# Designing an antibody Fv against an Actinomycetota monooxygenase

Target monooxygenase: MTDRHVKMVGPVVRGMDADLAEAVIEAVEIDNPGAQVHVDDRGGYIRVSVPQRCRLTQTSLEEALGRPFPLAQLEPSLSAFAGRMNLTDDEIVWYLDRED

Starting Fv, with heavy (HC) and light (LC) chains each numbered sequentially: VH: EVQLVESGGGLVQPGGSLRLSCAASGFTFSSRAMHWVRQAPGKGLEWVAAIILSNGATYYADSVKGRFTISADTSKNTAYLQMNSLRAEDTAVYYCSRSRRLFSLGVWGQGTLVTVSS VL: DIQMTQSPSSLSASVGDRVTITCRASQDIIFRLAWYQQKPGKAPKLLIYSADKLESGVPSRFSGSRSGTDFTLTISSLQPEDFATYYCQQSQGASLTFGQGTKVEIK

Co-folded model of the target and the binder:
């Protein structure tokens, strides 16, 4: 049982596209080595969360999908996210950049 | 056609070392993951290790951490399992597998037998 | 580690029978479960991934389903080539574990 005082960040993905949802989970697992990745099924939504900082790269997402997928195309499938978000052409980072 | 061929198995004494190879053909060895799974004689399947080919990240079962090292050489389309400090309980057929996803095992080799015995 | 408990450990069935095999996960694994078939002296073969997705080339008589942490493999009409041992496998993170296996034998 992990101590739940650590704040969690990451995307909430619509589960209607199961291939995309699983690819996001796998990409987060690749892009956050050593981190405890939590995955929660909310019926139509998959919550993916990592302590403090969660990175998702276009390279890892495309590897998991097996096809090209610009990160901008992910945005319609995100219903929410936890933390602050920084999106560039090649990665998304959810983070807590100061303690509250 | 995707094919995997394991080699390097054999008889080794406890405390010894072996290096297993998994030669791949029929796909680009730069994506997905490679896994090793073992099966002791008459027993079920036990996952051993994985390597993510895109970034080199590695994962190990607790039973082999510190003793086994998985690696890959993408220029040779080959994955490896270096097994050190071998014990009798490591006796098994060792399969390599290429993932269907990163963590489901789509293509399997036919296995190589490792016997650890005095 | 997440434990996968398969049941039954073995069963006997006739060609044409509907066969059901169950795996229970010790904690929530969402849809991250695969089913494998293994014949004696052969490597395992992937049947089902993501709980209910049929792998390419696998006959449609095989299906998977999920209810919470209970997962079921169903063979709708058993064929002679289906007599084998079946394993479930969870993939929550990189720590993979298999069920103990279910041997399907000819009656």
């Amino acid at each position: 049982m992990t101590d739940r005082h650590v704040k969690m960040v990451g995307p909430v993905v619509r589960g209607m596209d199961a291939d995309l949802a699983e690819a996001v989970i796998e990409a987060v697992e690749i892009d956050n080595p050593g981190a405890q990745v939590h995955v929660d099924d909310r019926g139509g939504y998959i919550r993916v969360s990592v302590p403090q900082r969660c990175r998702l790269t276009q390279t890892s997402l495309e590897e998991a999908l097996g096809r090209p997928f610009p990160l901008a195309q992910l945005e319609p499938s995100l219903s929410a996210f936890a933390g602050r978000m920084n999106l560039t052409d090649d990665e998304i980072v959810w983070y807590l950049d100061r303690e509250d | 056609e995707v094919q995997l061929v394991e080699s390097g198995g054999g008889l080794v004494q406890p405390g010894g070392s072996l290096r297993l190879s998994c030669a791949a053909s029929g796909f680009t060895f730069s994506s997905r993951a490679m896994h090793w799974v073992r099966q002791a004689p008459g027993k079920g399947l036990e996952w051993v290790a994985a390597i993510i080919l895109s970034n080199g990240a590695t994962y190990y079962a607790d039973s082999v951490k510190g003793r086994f090292t998985i690696s890959a050489d993408t220029s040779k389309n080959t994955a490896y399992l270096q097994m050190n400090s071998l014990r009798a309980e490591d006796t098994a057929v060792y399969y390599c597998s290429r993932s269907r996803r990163l963590f489901s095992l789509g293509v399997w080799g036919q296995g190589t037998l490792v016997t650890v015995s005095s | 580690d997440i434990q996968m408990t398969q049941s039954p450990s073995s069963l006997s069935a006739s060609v044409g029978d509907r066969v059901t095999i169950t795996c229970r996960a010790s904690q929530d694994i969402i849809f991250r479960l695969a089913w494998y078939q293994q014949k004696p002296g052969k490597a395992p073969k992937l049947l089902i991934y993501s709980a209910d997705k049929l792998e390419s080339g696998v006959p449609s008589r095989f299906s998977g389903s999920r209810s919470g942490t209970d997962f079921t493999l169903t063979i709708s009409s058993l064929q002679p080539e289906d007599f084998a041992t079946y394993y479930c496998q969870q993939s929550q993170g990189a720590s993979l574990t298999f069920g103990q296996g279910t041997k399907v034998e000819i009656k």

Every structure and binding effect described here was predicted by computer rather than measured.

## Round 1: HC L to R at position 102, LC I to G at position 30

Changing HC L to R at position 102 together with LC I to G at position 30 caused a large predicted loss. In CDR-H3, L102 had rested against the target's helical E26 and I30, with a backbone hydrogen bond to E26. LC I30, in CDR-L1, had covered target V39. Both mutations removed hydrophobic side chains, but with no reliable pose, neither could be singled out. The starting Fv remained the working design.

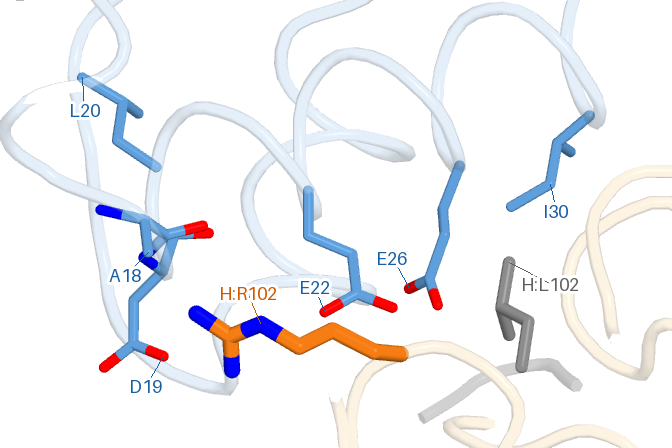
HC L to R at position 102, overlaid on the earlier pose near target E26 and I30, with the old side chain gray, the new one orange and target residues blue. Each close-up shows one of several predicted models, with close polar atoms joined by dashes; the text goes by what most predictions agree on, which may be fewer bonds.

## Round 2: HC A to F at position 57

With HC A to F at position 57, predicted affinity was essentially unchanged. This CDR-H2 alanine had made no consistent contact, whereas phenylalanine reached P33 in a target loop. LC F31 also picked up target A18 and A21. The added contacts brought no clear advantage, and the mutation was not kept.

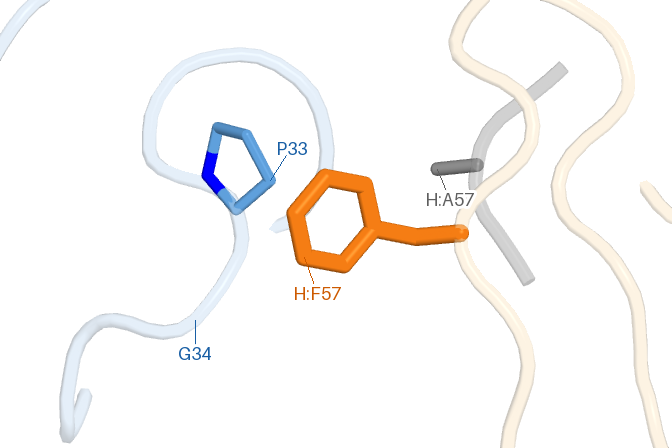
HC A to F at position 57, with target P33 and G34.

## Round 3: HC R to Y at position 101

HC R to Y at position 101 ranked far worse. The CDR-H3 arginine had formed salt bridges with target D19 and E22 while lying against E22 and E26. Tyrosine gave no dependable pose and was discarded. It could not form those salt bridges, and its rigid ring may have fitted poorly.

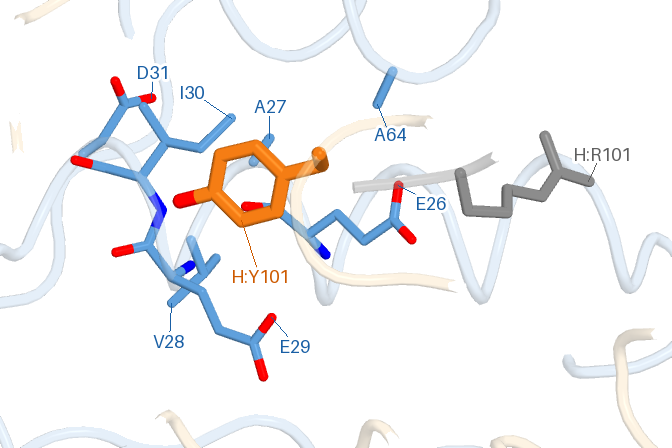
HC R to Y at position 101, overlaid on the earlier pose near target E26, I30 and A64.

## Round 4: HC F to E at position 103, LC S to K at position 50

Pairing HC F to E at position 103 with LC S to K at position 50 sharply decreased predicted affinity. F103, in CDR-H3, had only grazed target E26 and E29, while S50, in CDR-L2, had hydrogen-bonded to target E22. Glutamate may have been repelled by its acidic neighbours, or lysine may have been too long. No convincing pose emerged to separate these possibilities, and both were dropped.

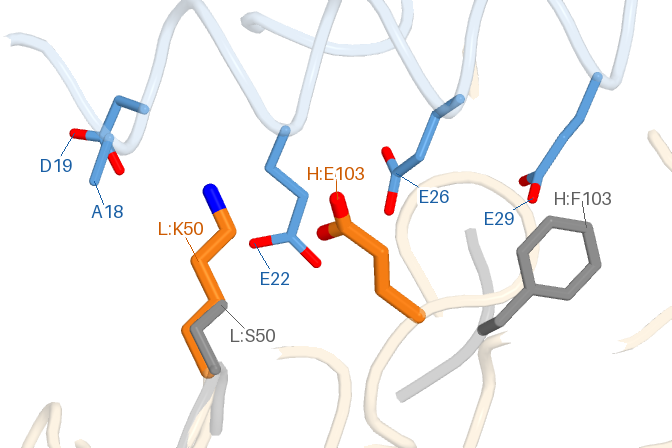
HC F to E at position 103 and LC S to K at position 50, overlaid on the earlier pose near target E22, E26 and E29.

## Round 5: HC L to R at position 102

On its own, HC L to R at position 102 was predicted to bind far worse and was rejected. It had no trustworthy pose, so this mutation alone was enough to produce a result like round 1. Arginine might seem a natural partner for target E26, but leucine had also covered target I30, which suggested a need for nonpolar packing.

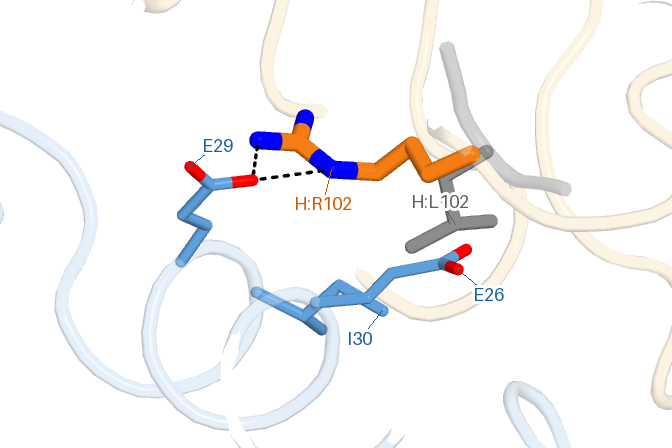
HC L to R at position 102, with target E26, E29 and I30.

## Round 6: HC L to M at position 102

HC L to M at position 102 ranked worse, though less drastically than arginine. Methionine preserved the hydrophobic character, yet its pose was also uncertain. Leucine's compact, branched shape probably mattered against target E26 and I30, and it stayed.

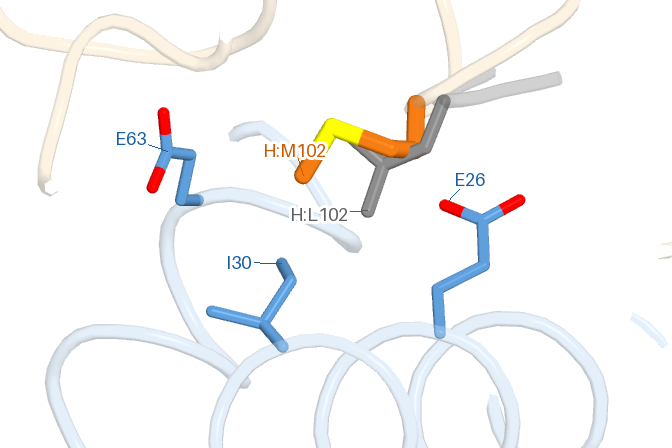
HC L to M at position 102, with target E26, I30 and E63.

## Round 7: LC S to Y at position 50

A large predicted loss followed LC S to Y at position 50. Serine's hydroxyl had been well placed to hydrogen-bond with target E22, whereas tyrosine carries its hydroxyl much farther out on a bulky ring. Crowding was a plausible cause, although the variant could not be placed reliably. Serine was retained.

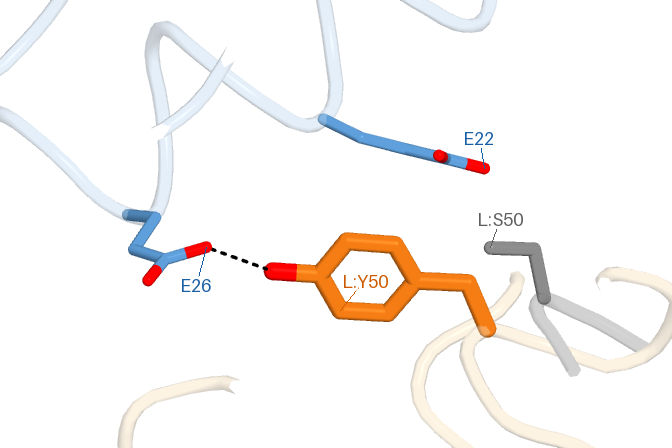
LC S to Y at position 50, with target E22 and E26.

## Round 8: HC Y to K at position 59, HC L to R at position 102

Combining HC Y to K at position 59 with HC L to R at position 102 ranked far worse. Y59, in CDR-H2, had just brushed target E29. A lysine there did not make up for replacing the leucine against target E26 and I30, and its own effect remained unknown. The pair yielded no credible pose and was set aside.

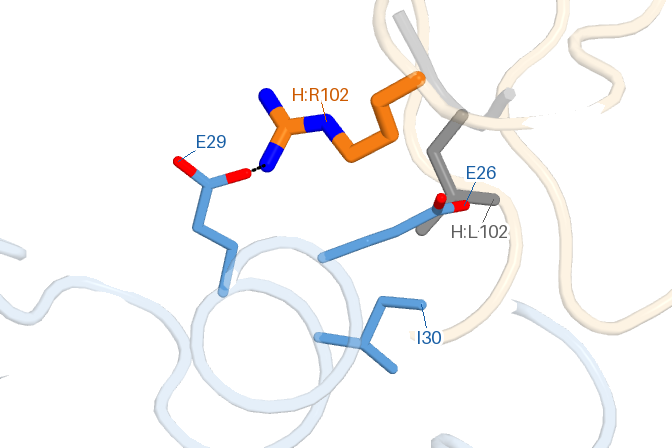
HC L to R at position 102, with target E26, E29 and I30.

## Round 9: HC F to W at position 103

HC F to W at position 103 was predicted to bind better. Where phenylalanine had made only glancing contact, tryptophan lay against target E26 and E29 and hydrogen-bonded to E29. Its broader ring and NH donor probably suited glutamates, which offer both a carbon stalk and a hydrogen-bond acceptor.

The pose shifted too. LC Q92 gained a hydrogen bond to the backbone of target V39, and LC F31 reached target A21. HC R101 stopped packing against target E22, and backbone hydrogen bonds were lost from HC L102 to target E26 and from LC G93 to target E29. This variant became the working design.

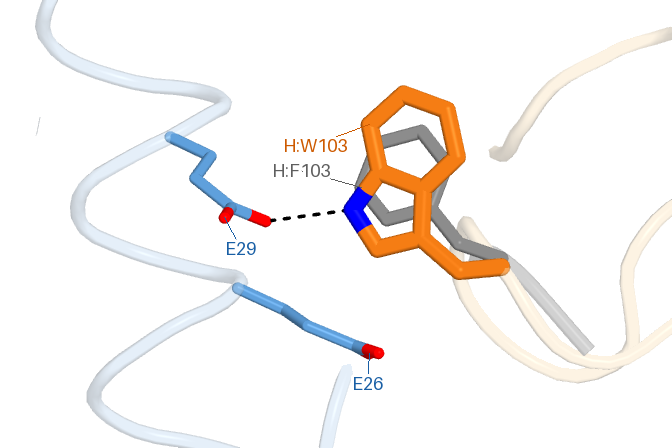
HC F to W at position 103, with target E26 and E29.

## Round 10: LC Q to R at position 92

Predicted affinity fell steeply with LC Q to R at position 92. This CDR-L3 glutamine had supplied the new hydrogen bond to the backbone of V39, on a target strand. The longer, charged arginine may have been unable to reproduce that geometry. It gave no reliable pose and was not adopted.

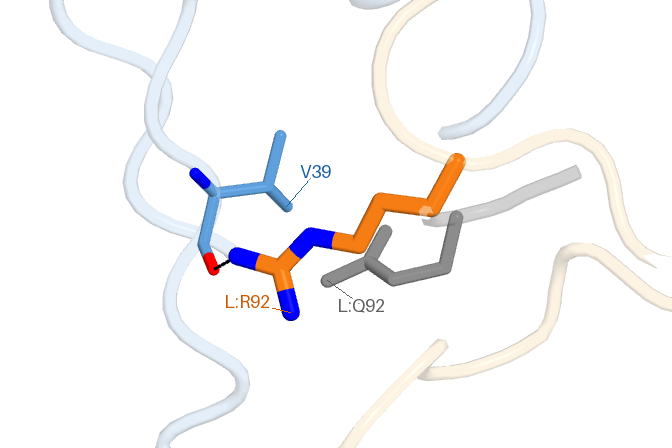
LC Q to R at position 92, with target V39.

## Round 11: HC L to R at position 102, HC W to R at position 103

HC L to R at position 102 plus HC W to R at position 103 was predicted to bind much worse. These residues had together covered target E26, E29 and I30, with tryptophan also hydrogen-bonding to E29. Positive charge apparently could not replace that fit, although the pose was unresolved and position 103's share was not isolated. The working design stood.

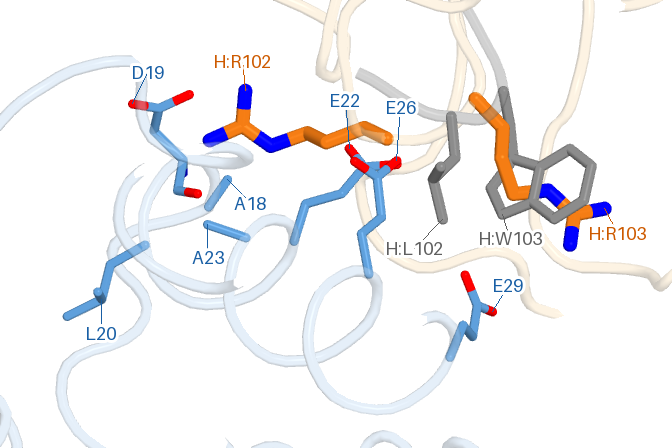
HC L to R at position 102 and W to R at position 103, overlaid on the earlier pose near target E22, E26 and E29.

## Round 12: HC W to Y at position 103

HC W to Y at position 103 gave a predicted loss. Tyrosine still lay against target E26 and hydrogen-bonded to E29, but no longer packed against E29. The bond from LC Q92 to target V39 also disappeared. A donor alone seemed insufficient without the larger ring, so tryptophan stayed.

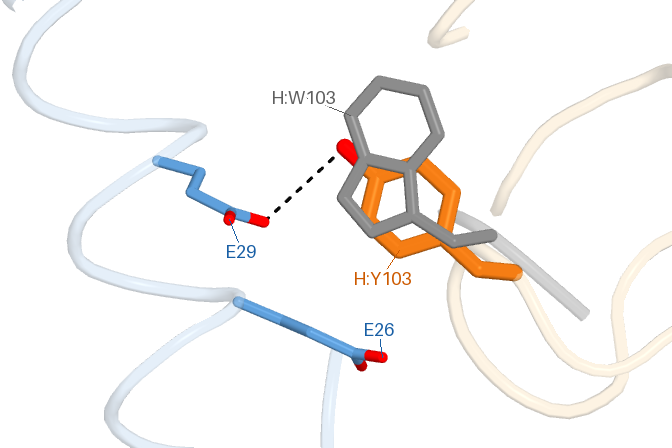
HC W to Y at position 103, with target E26 and E29.

## Round 13: HC A to F at position 57

Tried on the design carrying W103, HC A to F at position 57 increased predicted affinity. Alanine had again lacked a steady partner, but phenylalanine now covered target G34 as well as P33. Proline's ring and glycine's exposed backbone make good surfaces for an aromatic group. HC S31 also met target E63, and HC L102 regained its backbone hydrogen bond to target E26.

The pose shift in round 9 may explain why this outcome differed from round 2. F57 joined the working design.

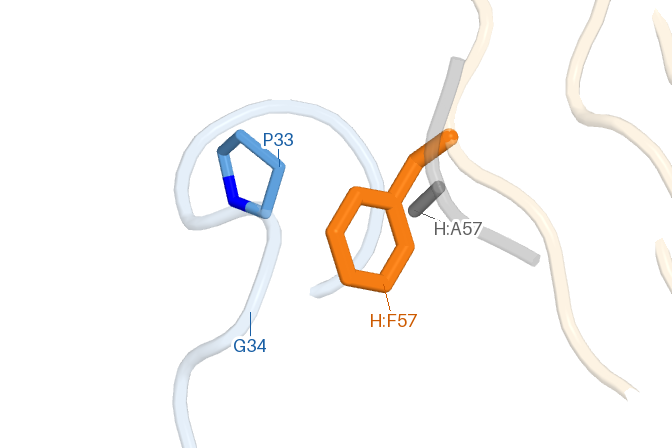
HC A to F at position 57, with target P33 and G34.

## Round 14: HC L to K at position 102

HC L to K at position 102 ranked far worse and was discarded. Leucine's packing against target E26 and I30 and its backbone hydrogen bond gave way to an uncertain pose. Alongside arginine and methionine, lysine suggested that long, flexible side chains fitted this spot poorly, especially when charged.

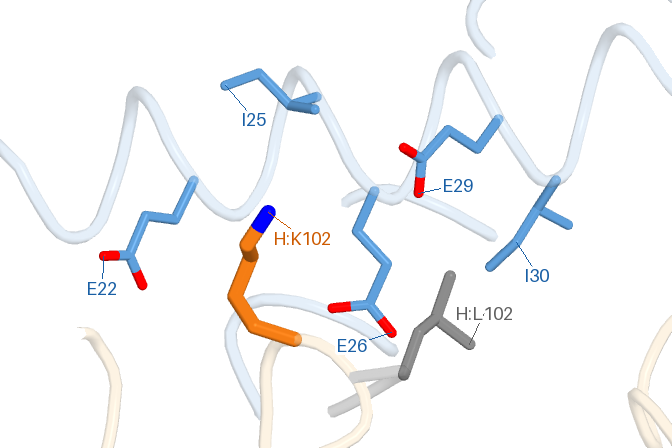
HC L to K at position 102, with target E22, I25, E26, E29 and I30.

## Round 15: HC R to I at position 101, LC A to L at position 94

HC R to I at position 101 with LC A to L at position 94 produced a predicted gain. Arginine had formed a salt bridge with target D19 and lain against E26. Isoleucine gave up the bridge but nestled against target E22, E26 and A64. In CDR-L3, leucine reached target E29, where alanine had made no lasting contact.

Elsewhere, HC I52 gained packing on target I30. LC I30 lost contact with target D41, LC F31 lost target A18, and LC R32 lost a salt bridge to target E22. Nonpolar packing against the glutamate stalks may have outweighed these losses, but neither mutation could be credited separately. Both entered the working design.

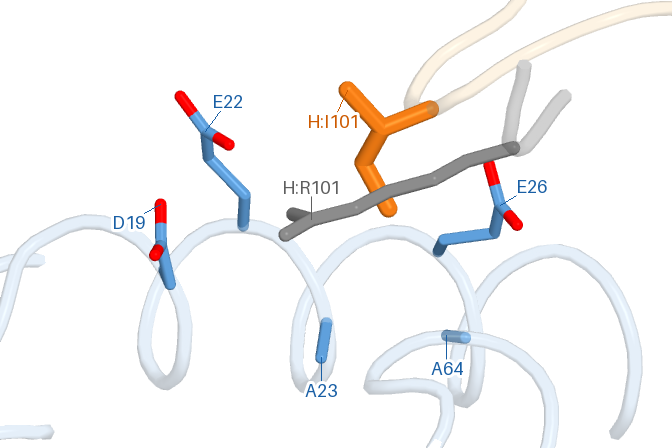
HC R to I at position 101, with target D19, E22, E26 and A64.

## Round 16: HC I to K at position 101

HC I to K at position 101 decreased predicted affinity. Lysine kept contact with target E26 but lost E22 and A64, and formed no salt bridge in return. Isoleucine's branched shape probably filled the space better, and it was kept.

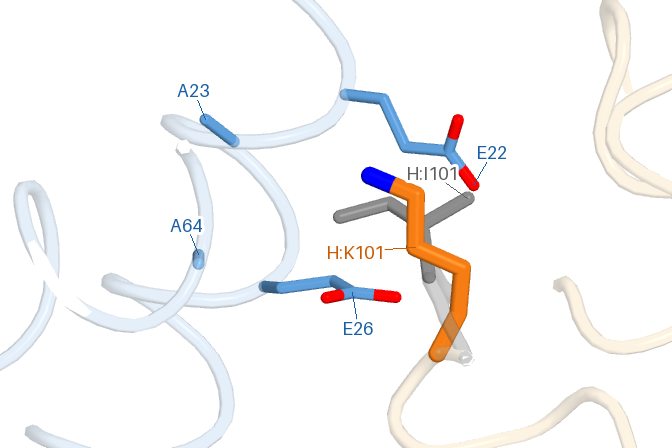
HC I to K at position 101, with target E22, E26 and A64.

## The final design

The best design overall came from round 15 and ranked far better than the start, with moderate confidence in its predicted interface. It carried HC A to F at position 57, R to I at position 101 and F to W at position 103, plus LC A to L at position 94.

Final sequence: VH: EVQLVESGGGLVQPGGSLRLSCAASGFTFSSRAMHWVRQAPGKGLEWVAAIILSNGFTYYADSVKGRFTISADTSKNTAYLQMNSLRAEDTAVYYCSRSRILWSLGVWGQGTLVTVSS VL: DIQMTQSPSSLSASVGDRVTITCRASQDIIFRLAWYQQKPGKAPKLLIYSADKLESGVPSRFSGSRSGTDFTLTISSLQPEDFATYYCQQSQGLSLTFGQGTKVEIK

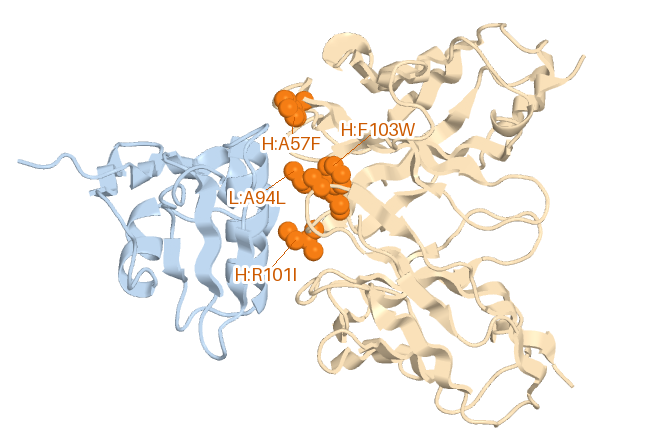
The final complex, with the target pale blue, the binder pale orange and side chains that differ from the start as orange spheres.

## What this target wants from a binder

The predictions favored shaped, nonpolar packing against the acidic helix spanning target E22 to I30. Leucine at HC 102 beat every alternative tried, while isoleucine at HC 101 and leucine at LC 94 gained as a pair. Tryptophan was preferred at HC 103, although it was not among the final model's clear contacts. With it present, phenylalanine at HC 57 was favored over target P33 and G34. HC I52 covered target I30, LC I30 covered target V39, and LC F31 covered target E22 and I46.

Polar contacts completed the modelled interface. Salt bridges joined HC R32 to target E26, LC R32 to E29, LC K53 to D19 and E22, and LC R66 to D41. HC S31 hydrogen-bonded to target E63, HC N55 to the backbone of target I30, and LC S50 to target E22.

The predictions argued against adding positive charge simply because the target is acidic: every variant that introduced lysine or arginine ranked worse. They also favored keeping LC 50 small, retaining glutamine over arginine at LC 92, and avoiding tyrosine at HC 101.